# A minibinder against a Chromatiales DUF4258 protein

This site asks one small protein to match several kinds of chemistry at once. The target, a DUF4258 domain-containing protein from Chromatiales, presents a helical patch rich in lysine and arginine, strands that carry both valines and glutamates, and a turn of glycines and threonines. A 90-residue minibinder has to cover the nonpolar surface without stranding the neighbouring charges away from water and without partners.

Target sequence: MSNKNKIAQLQLSDKRAREIIREAVLDTSRIQWSKHARKRMRERRITTRQVLDVLSKGKIIEGPVRGTTGDWECTLERFVAGDNVVVVVAIETDSAGQPVIIVTTYHHR

Starting binder sequence: DARFRRELPGIRRALRAAGYASASEMTREQLTDFLEAFWRASRRRRGLPADDPRAFEFFRFRLDDLLDQHFDGDLTADQFVEATAWLIAR

All structures here are computed, and each outcome is an assessment of the predicted interface, not a measurement. Every mutant is built on and compared with the reference, meaning the best design so far. Target residues are labelled as such, and all others belong to the binder.

## Helices 3 and 4 and the amino-terminal end

In the starting model, helix 3 lays Phe61 on the target's strands and turns Asp65, Asp68 and Asp72 toward the basic patch. Helix 4 sets Ala83 and Trp86 against the turn around target Thr68. At the chain ends, Asp1 and Arg90 meet opposite charges.

As far as predicted binding goes, p.Ala83Ser with p.Trp86Arg is detrimental. Trp86 spreads its indole over target Arg66, Gly67, Thr68 and Gly70, whereas Arg86 packs against target Thr68 alone and hydrogen-bonds to its backbone. Ser83 only grazes that threonine, on which alanine rests. The Asp1 salt bridge to target Arg66 and the Leu66 contact with target Thr68 also disappear. A broad ring probably suits the exposed glycine backbone better than a flexible cation does, though either mutation could contribute to the loss.

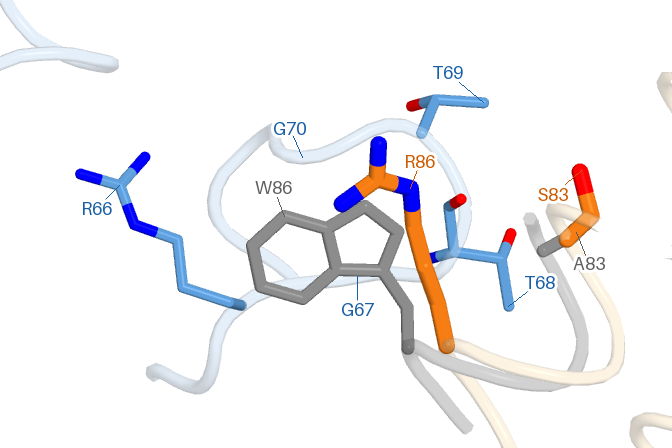
Close-up of p.Trp86Arg and p.Ala83Ser, with old side chains gray, new ones orange and target Arg66 through Gly70 blue. Dashes in these pictures mark polar contacts in a single prediction; a bond that most other predictions lack is treated as absent in the text.

The predicted outcome of p.Glu57Arg with p.Phe61Val is a large loss of binding. In the reference, Glu57 pairs with target Arg109, and Phe61 covers target Val86, Val88 and His107. The mutant cannot be placed reliably, so its contacts are unknown. Reversing the charge may repel target Arg109, and valine may be too short to reach the strands, but the two effects are not separated.

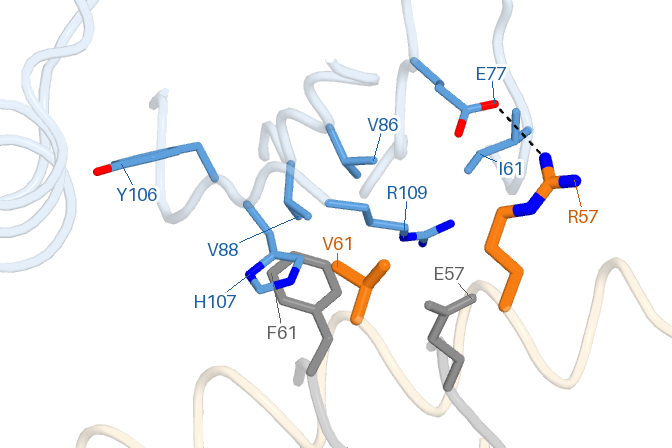
The p.Phe61Val and p.Glu57Arg sites, with target Val86, Val88, His107 and Arg109.

Computed for p.Arg6Val: essentially unaltered binding. Position 6 lies in helix 1, where neither the long, charged arginine nor the small, nonpolar valine keeps a contact with the target. That plausibly explains the indifference, and the starting design remains the reference.

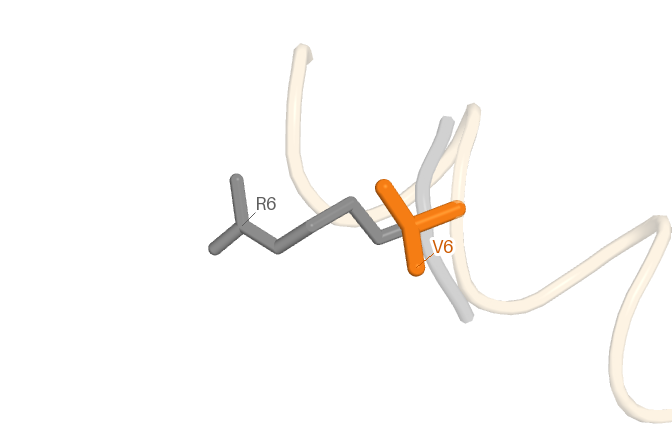
The p.Arg6Val site, with no target residue near enough to draw.

The p.Asp64Pro mutant will presumably bind far more weakly than the reference. Asp64, in helix 3, only brushes target Arg40, and the proline version has no dependable docked arrangement. Proline removes a charge and a backbone hydrogen-bond donor, so it may alter the helix in this particular sequence. The faint original contact does not account for so large a change.

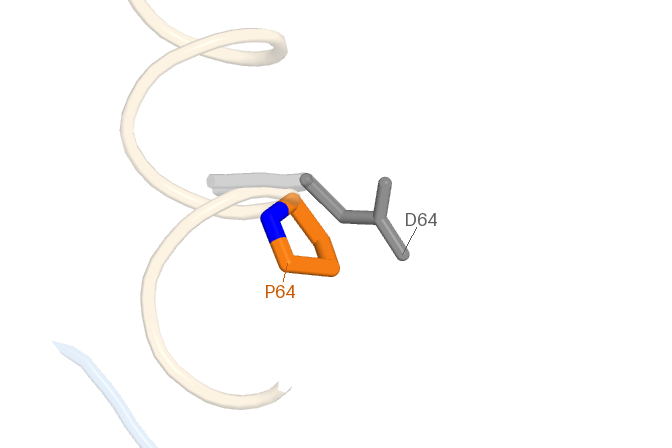
The p.Asp64Pro site, with no target residue in drawing range.

The mutant carrying p.Asp1Gln and p.Leu66Ile is predicted to bind worse, and its position on the target is uncertain. Neutral glutamine cannot reproduce the salt bridge between terminal Asp1 and target Arg66. In helix 3, isoleucine branches closer to the backbone than Leu66 and may sit less comfortably against target Thr68. Either change could be responsible.

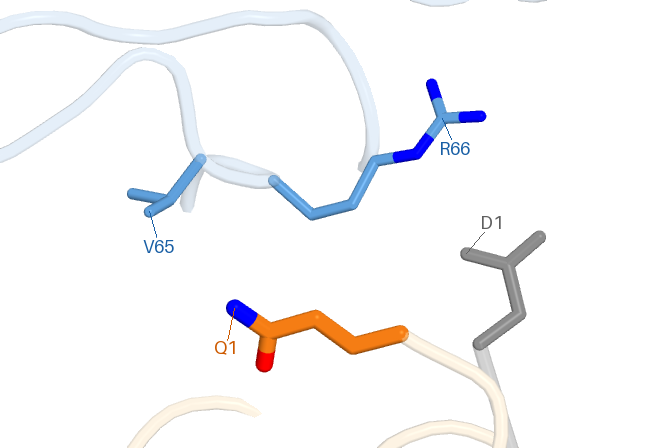
The p.Asp1Gln site beside target Val65 and Arg66, with the mutant laid onto the earlier design's pose.

For modelled binding, p.Trp86Leu is severely detrimental. The tryptophan's coverage of target Arg66, Gly67, Thr68 and Gly70 gives way to a complex too uncertain to interpret. This single mutation isolates position 86 and shows that a hydrophobic side chain is not sufficient there. Together with the arginine mutant, it suggests that the turn favors a large, flat surface.

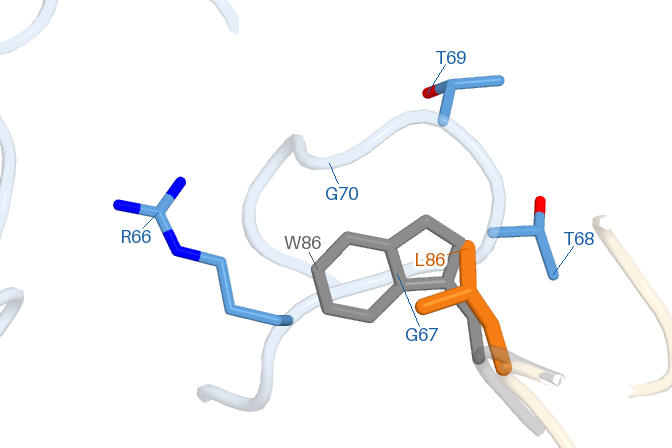
The p.Trp86Leu site against target Arg66 through Gly70.

As far as computed binding goes, p.Asp64Ile with p.Asp65Asn is highly detrimental. While Asp64 hardly reaches target Arg40, Asp65 forms a salt bridge with it, and also packs against and hydrogen-bonds to target His36 and Thr105. No trustworthy complex emerges for the mutant. Removing adjacent negative charges opposite a basic patch is a plausible cause, with each position's share unknown. The reference is still the starting design.

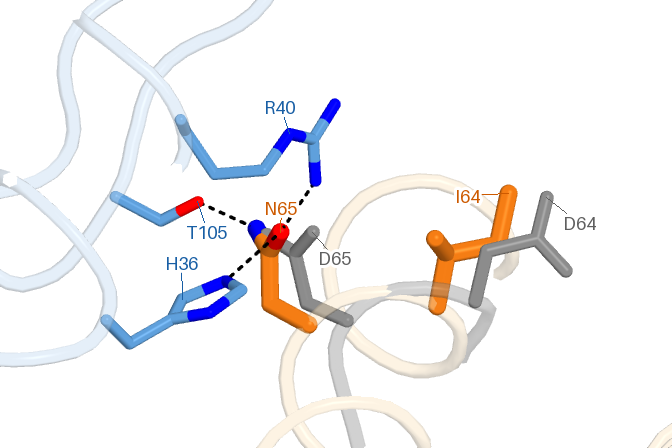
The p.Asp65Asn and p.Asp64Ile sites, with target His36, Arg40 and Thr105.

## The connecting loop and the face toward the strands and turn

The expected outcome of p.Leu75Arg with p.Thr84Asn is a gain in binding. Leu75, in the loop between helices 3 and 4, has no lasting target contact, but Arg75 hydrogen-bonds to target Thr68. Position 84 in helix 4 stays unengaged as either threonine or asparagine. A long hydrogen-bond donor reaching the polar turn is the likelier explanation, although an indirect effect of Asn84 remains possible. Both mutations enter the reference.

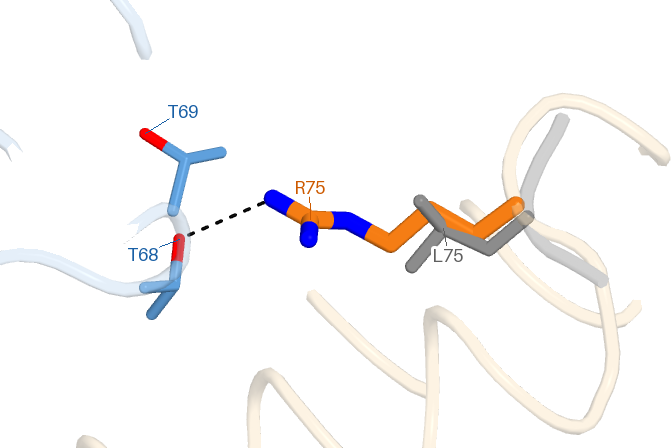
The p.Leu75Arg site, with target Thr68 and Thr69.

Computed for p.Glu57Leu with p.Phe58Leu: little change in binding. Leu57 gives up the salt bridge to target Arg109. Phe58, which in this reference rests on target Glu62 and Thr75, becomes a leucine that skims target Ile61 and Glu62. Asp74 loses its pairing with target Lys35, while Arg54 no longer sits near the like charge of target Arg109. That relief may offset the losses, or this stretch of helix 3 may contribute little. Neither mutation is kept.

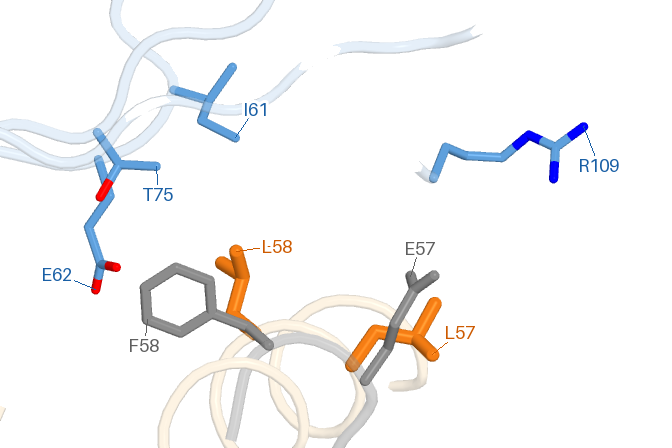
The p.Phe58Leu and p.Glu57Leu sites, with target Ile61, Glu62, Thr75 and Arg109.

The mutant combining p.Phe61Tyr and p.Arg90Tyr will presumably bind much more weakly than the reference. Phe61 sits among target Val86, Val88, Thr105, Tyr106 and His107, while Arg90 pairs with target Glu62 and Glu73 and leans on target Val65. With the mutant's placement unresolved, the causes can only be inferred. An added hydroxyl at 61 may be hard to bury, and tyrosine at 90 offers the glutamates no positive charge.

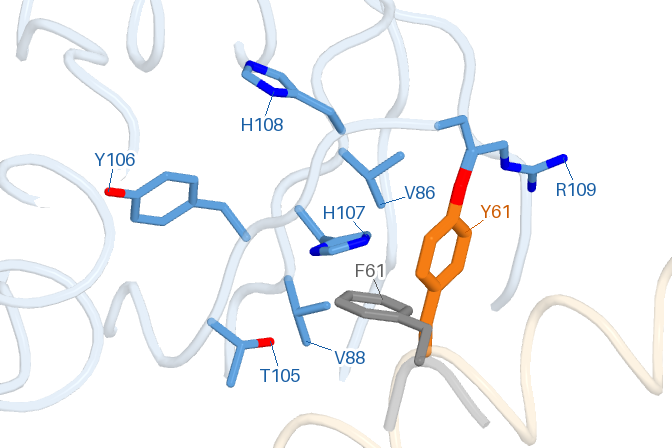
The p.Phe61Tyr site, with target Val86, Val88 and Thr105 through Arg109.

The mutant with p.Arg54Glu and p.Ala83Ser is modelled to bind far worse. Glutamate at 54 might be expected to relieve the repulsion from target Arg109, yet no convincing bound structure results. Serine puts a hydroxyl where Ala83 packs against target Thr68, and it also appears in an earlier unfavorable pair. That casts suspicion on Ser83 without clearing Glu54.

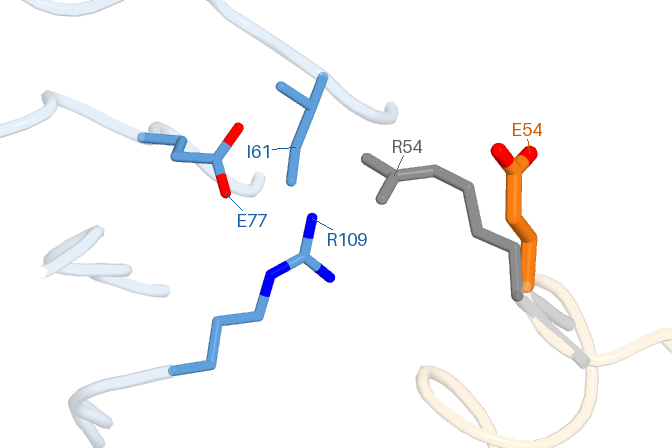
The p.Arg54Glu site near target Ile61, Glu77 and Arg109, with the mutant laid onto the earlier design's pose.

For predicted binding, p.Phe61Leu is detrimental. The phenyl ring's spread across target Val86, Val88, Thr105, Tyr106 and His107 shrinks to a glancing leucine contact with target Val86. Arg62 now packs against target Val88, and Arg54 is no longer close to target Arg109, but these changes do not compensate. Leucine preserves nonpolar character, so the missing ingredient is probably the ring's reach and shape.

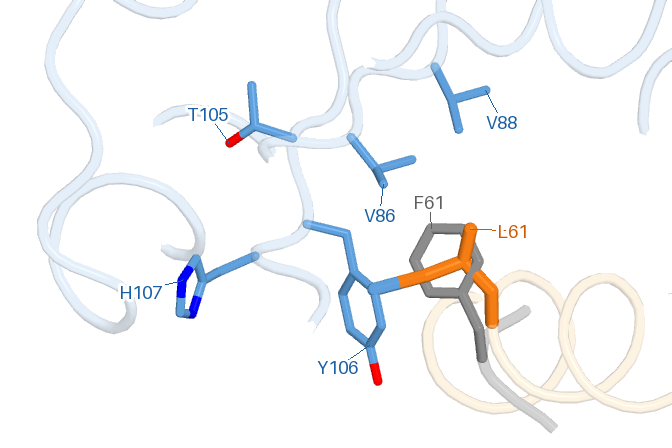
The p.Phe61Leu site, with target Val86, Val88, Thr105, Tyr106 and His107.

As far as expected binding goes, p.Ala83Ile is strongly detrimental. Alanine's methyl group already meets target Thr68, and with isoleucine the binder finds no well-defined seat. The extra bulk probably holds helix 4 away from the turn. A close fit that prefers a small, nonpolar residue would also agree with both serine-containing mutants.

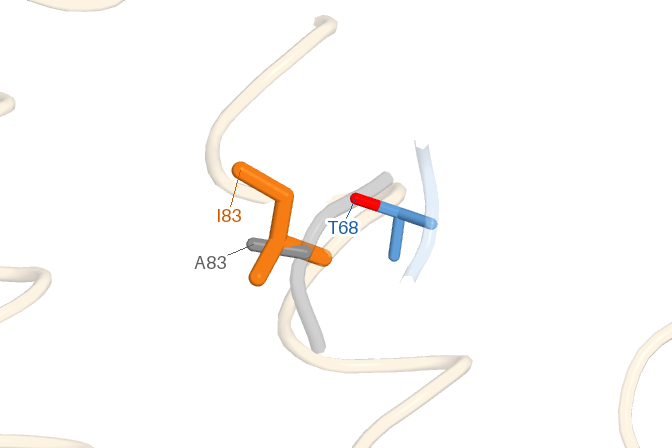
The p.Ala83Ile site beside target Thr68.

The computed outcome of p.Phe58Leu with p.Arg90Tyr is a steep loss of binding. In the reference, Phe58 lies on target Glu62 and Thr75, and Arg90 bridges target Glu62 and Glu73. The mutant's contacts cannot be assigned. Since Leu58 is tolerated alongside Leu57, losing the cation at 90 is the more likely cause, though it is not tested alone. The reference still differs from the start only by Arg75 and Asn84.

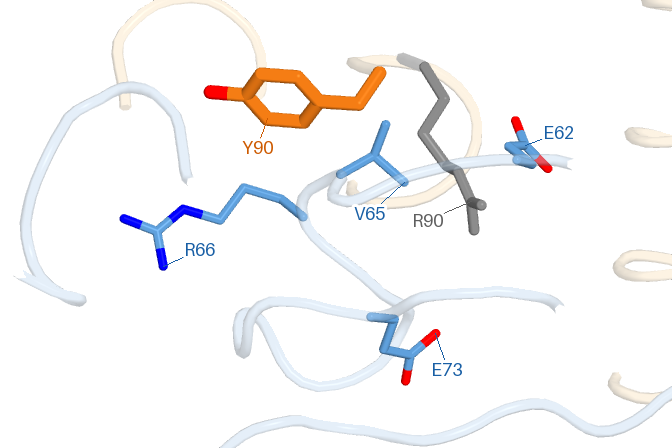
The p.Arg90Tyr site, with target Glu62, Val65, Arg66 and Glu73.

## The charged patches and their surroundings

Computed for p.Leu35Phe with p.Asp64Pro: tighter binding. Position 35 in helix 2 has no stable target contact before or after, and Pro64 drops the aspartate's light touch on target Arg40. Elsewhere, Arg54 trades its proximity to target Arg109 for a salt bridge with target Glu62, and Phe56 settles against target Arg109. Less favorably, Glu57 leaves that arginine and approaches the like charge of target Glu62, and Leu66 parts from target Thr68.

The same proline is very damaging in the starting design, so its effect evidently depends on context. Phe35, or the already present Arg75 and Asn84, may help accommodate an adjusted helix 3, but the contacts do not settle this. Both mutations join the reference.

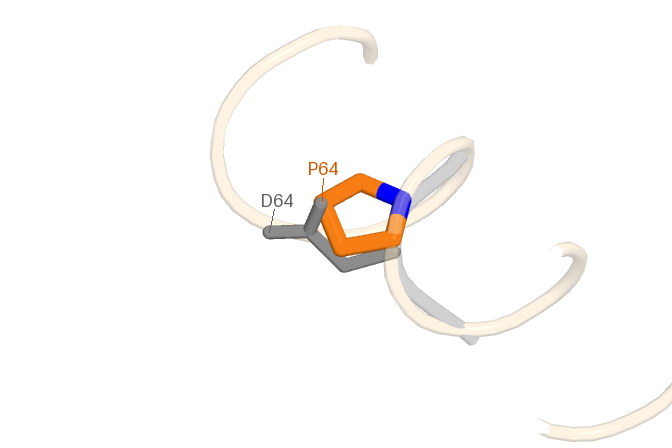
The p.Asp64Pro site, with no target residue close enough to show.

The mutant bearing p.Phe61Arg and p.Asp65Trp will presumably bind far more weakly than the reference. Phe61 normally lies against target Val88, Thr105, Tyr106 and His107, and Asp65 engages target His36, Arg40 and Thr105. No credible binding mode survives. Both substitutions look mismatched, since one brings a charge to a largely nonpolar surface and the other replaces a compact anion with a bulky neutral ring.

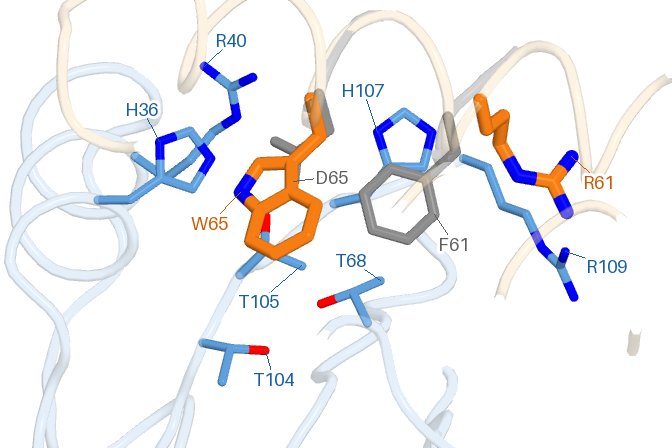
The p.Asp65Trp and p.Phe61Arg sites near target His36, Arg40, Thr105 and His107, with the mutant laid onto the earlier design's pose.

The p.Asp65Asn mutant is predicted to bind worse. Asparagine makes a hydrogen bond to target Arg40 in place of the salt bridge, and the packing and hydrogen bonds with target His36 and Thr105 vanish. Phe56 also loses target Arg109. Because the amide is nearly the size of the carboxylate, this comparison points to negative charge and hydrogen-bond acceptance as the useful properties at 65. Aspartate stays.

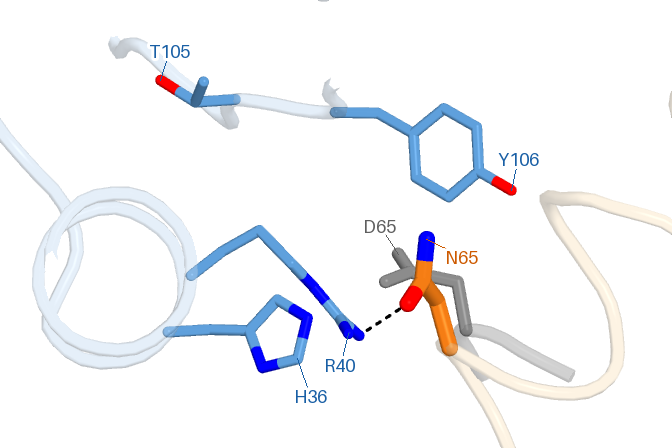
The p.Asp65Asn site, with target His36, Arg40, Thr105 and Tyr106.

For modelled binding, p.His70Tyr is beneficial. Neither residue at this helix 3 position holds a contact with the target. Farther along the helix, Glu57 regains its salt bridge to target Arg109 and leaves the vicinity of target Glu62, while Phe56 releases target Arg109. Tyrosine may adjust the binder's own packing and thereby improve charge pairing, but no direct contact explains the gain. Tyr70 is carried into the reference.

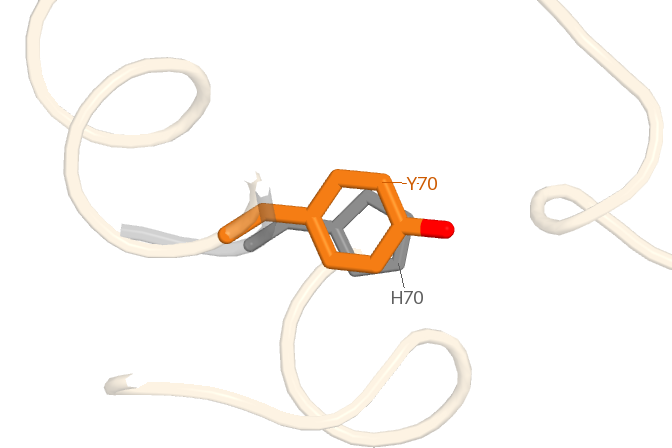
The p.His70Tyr site, with no target residue near enough to appear.

As far as predicted binding goes, p.Arg62Asn with p.Arg90Tyr is severely detrimental. Arg62 pairs with target Glu73. Arg90 bridges target Glu62 and Glu73, rests against target Val65 and hydrogen-bonds to the backbone of target Arg66. The mutant, which cannot be positioned with confidence, removes both cations from this acidic patch. Every mutant containing Tyr90 fares very poorly, which implicates that position, although each carries another mutation.

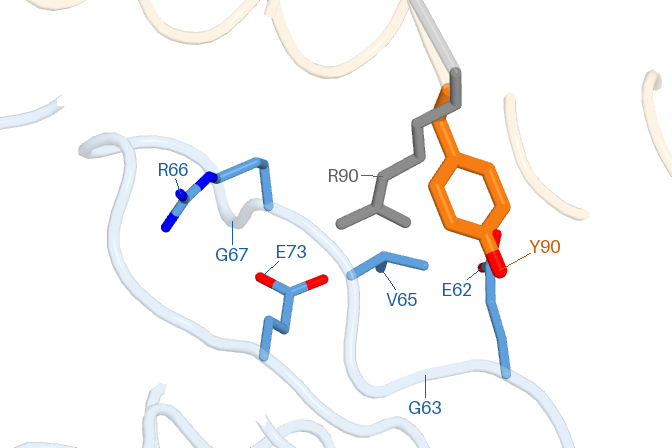
The p.Arg90Tyr site near target Glu62, Val65, Arg66 and Glu73, with the mutant laid onto the earlier design's pose.

## The whole interface

The best design carries p.Leu35Phe, p.Asp64Pro, p.His70Tyr, p.Leu75Arg and p.Thr84Asn. Its interface is modelled with confidence, and it is predicted to bind far better than the start. Among the new residues, only Arg75 makes steady contact with the target.

Final binder sequence: DARFRRELPGIRRALRAAGYASASEMTREQLTDFFEAFWRASRRRRGLPADDPRAFEFFRFRLPDLLDQYFDGDRTADQFVEANAWLIAR

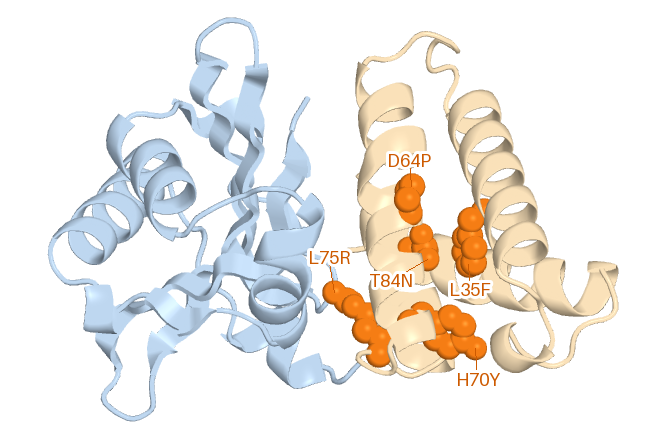
The whole final complex, with the target pale blue, the binder pale orange and side chains that differ from the start shown as orange spheres.

The predictions favor a binder that sets Phe61 on the strand surface around target Val88 and His107, Trp86 across the glycine-rich turn, and a small Ala83 against target Thr68. They also favor a carboxylate at 65, which in the final model hydrogen-bonds to target His36 and Thr105 and pairs with target Arg44. Single mutations support each of these preferences.

Around that core, the models favor complementary polar groups, on the less direct evidence of paired mutations and contacts. Arg62 and Arg90 face the acidic patch of target Glu62 and Glu73, and Arg75 reaches target Thr68. Asp68, Asp72 and Asp74 line the basic patch of target Lys35, Lys39, Arg40 and Arg44. Positions 6, 57 and 58 tolerate some change, while Tyr70 and the Phe35 and Pro64 pair appear to help indirectly.

The predictions disfavor replacing either central aromatic with an aliphatic or charged side chain, adding bulk at 83, neutralizing Asp65, or stripping the cations that face the target's glutamates. They favor proline at 64 only in a sequence that accommodates it.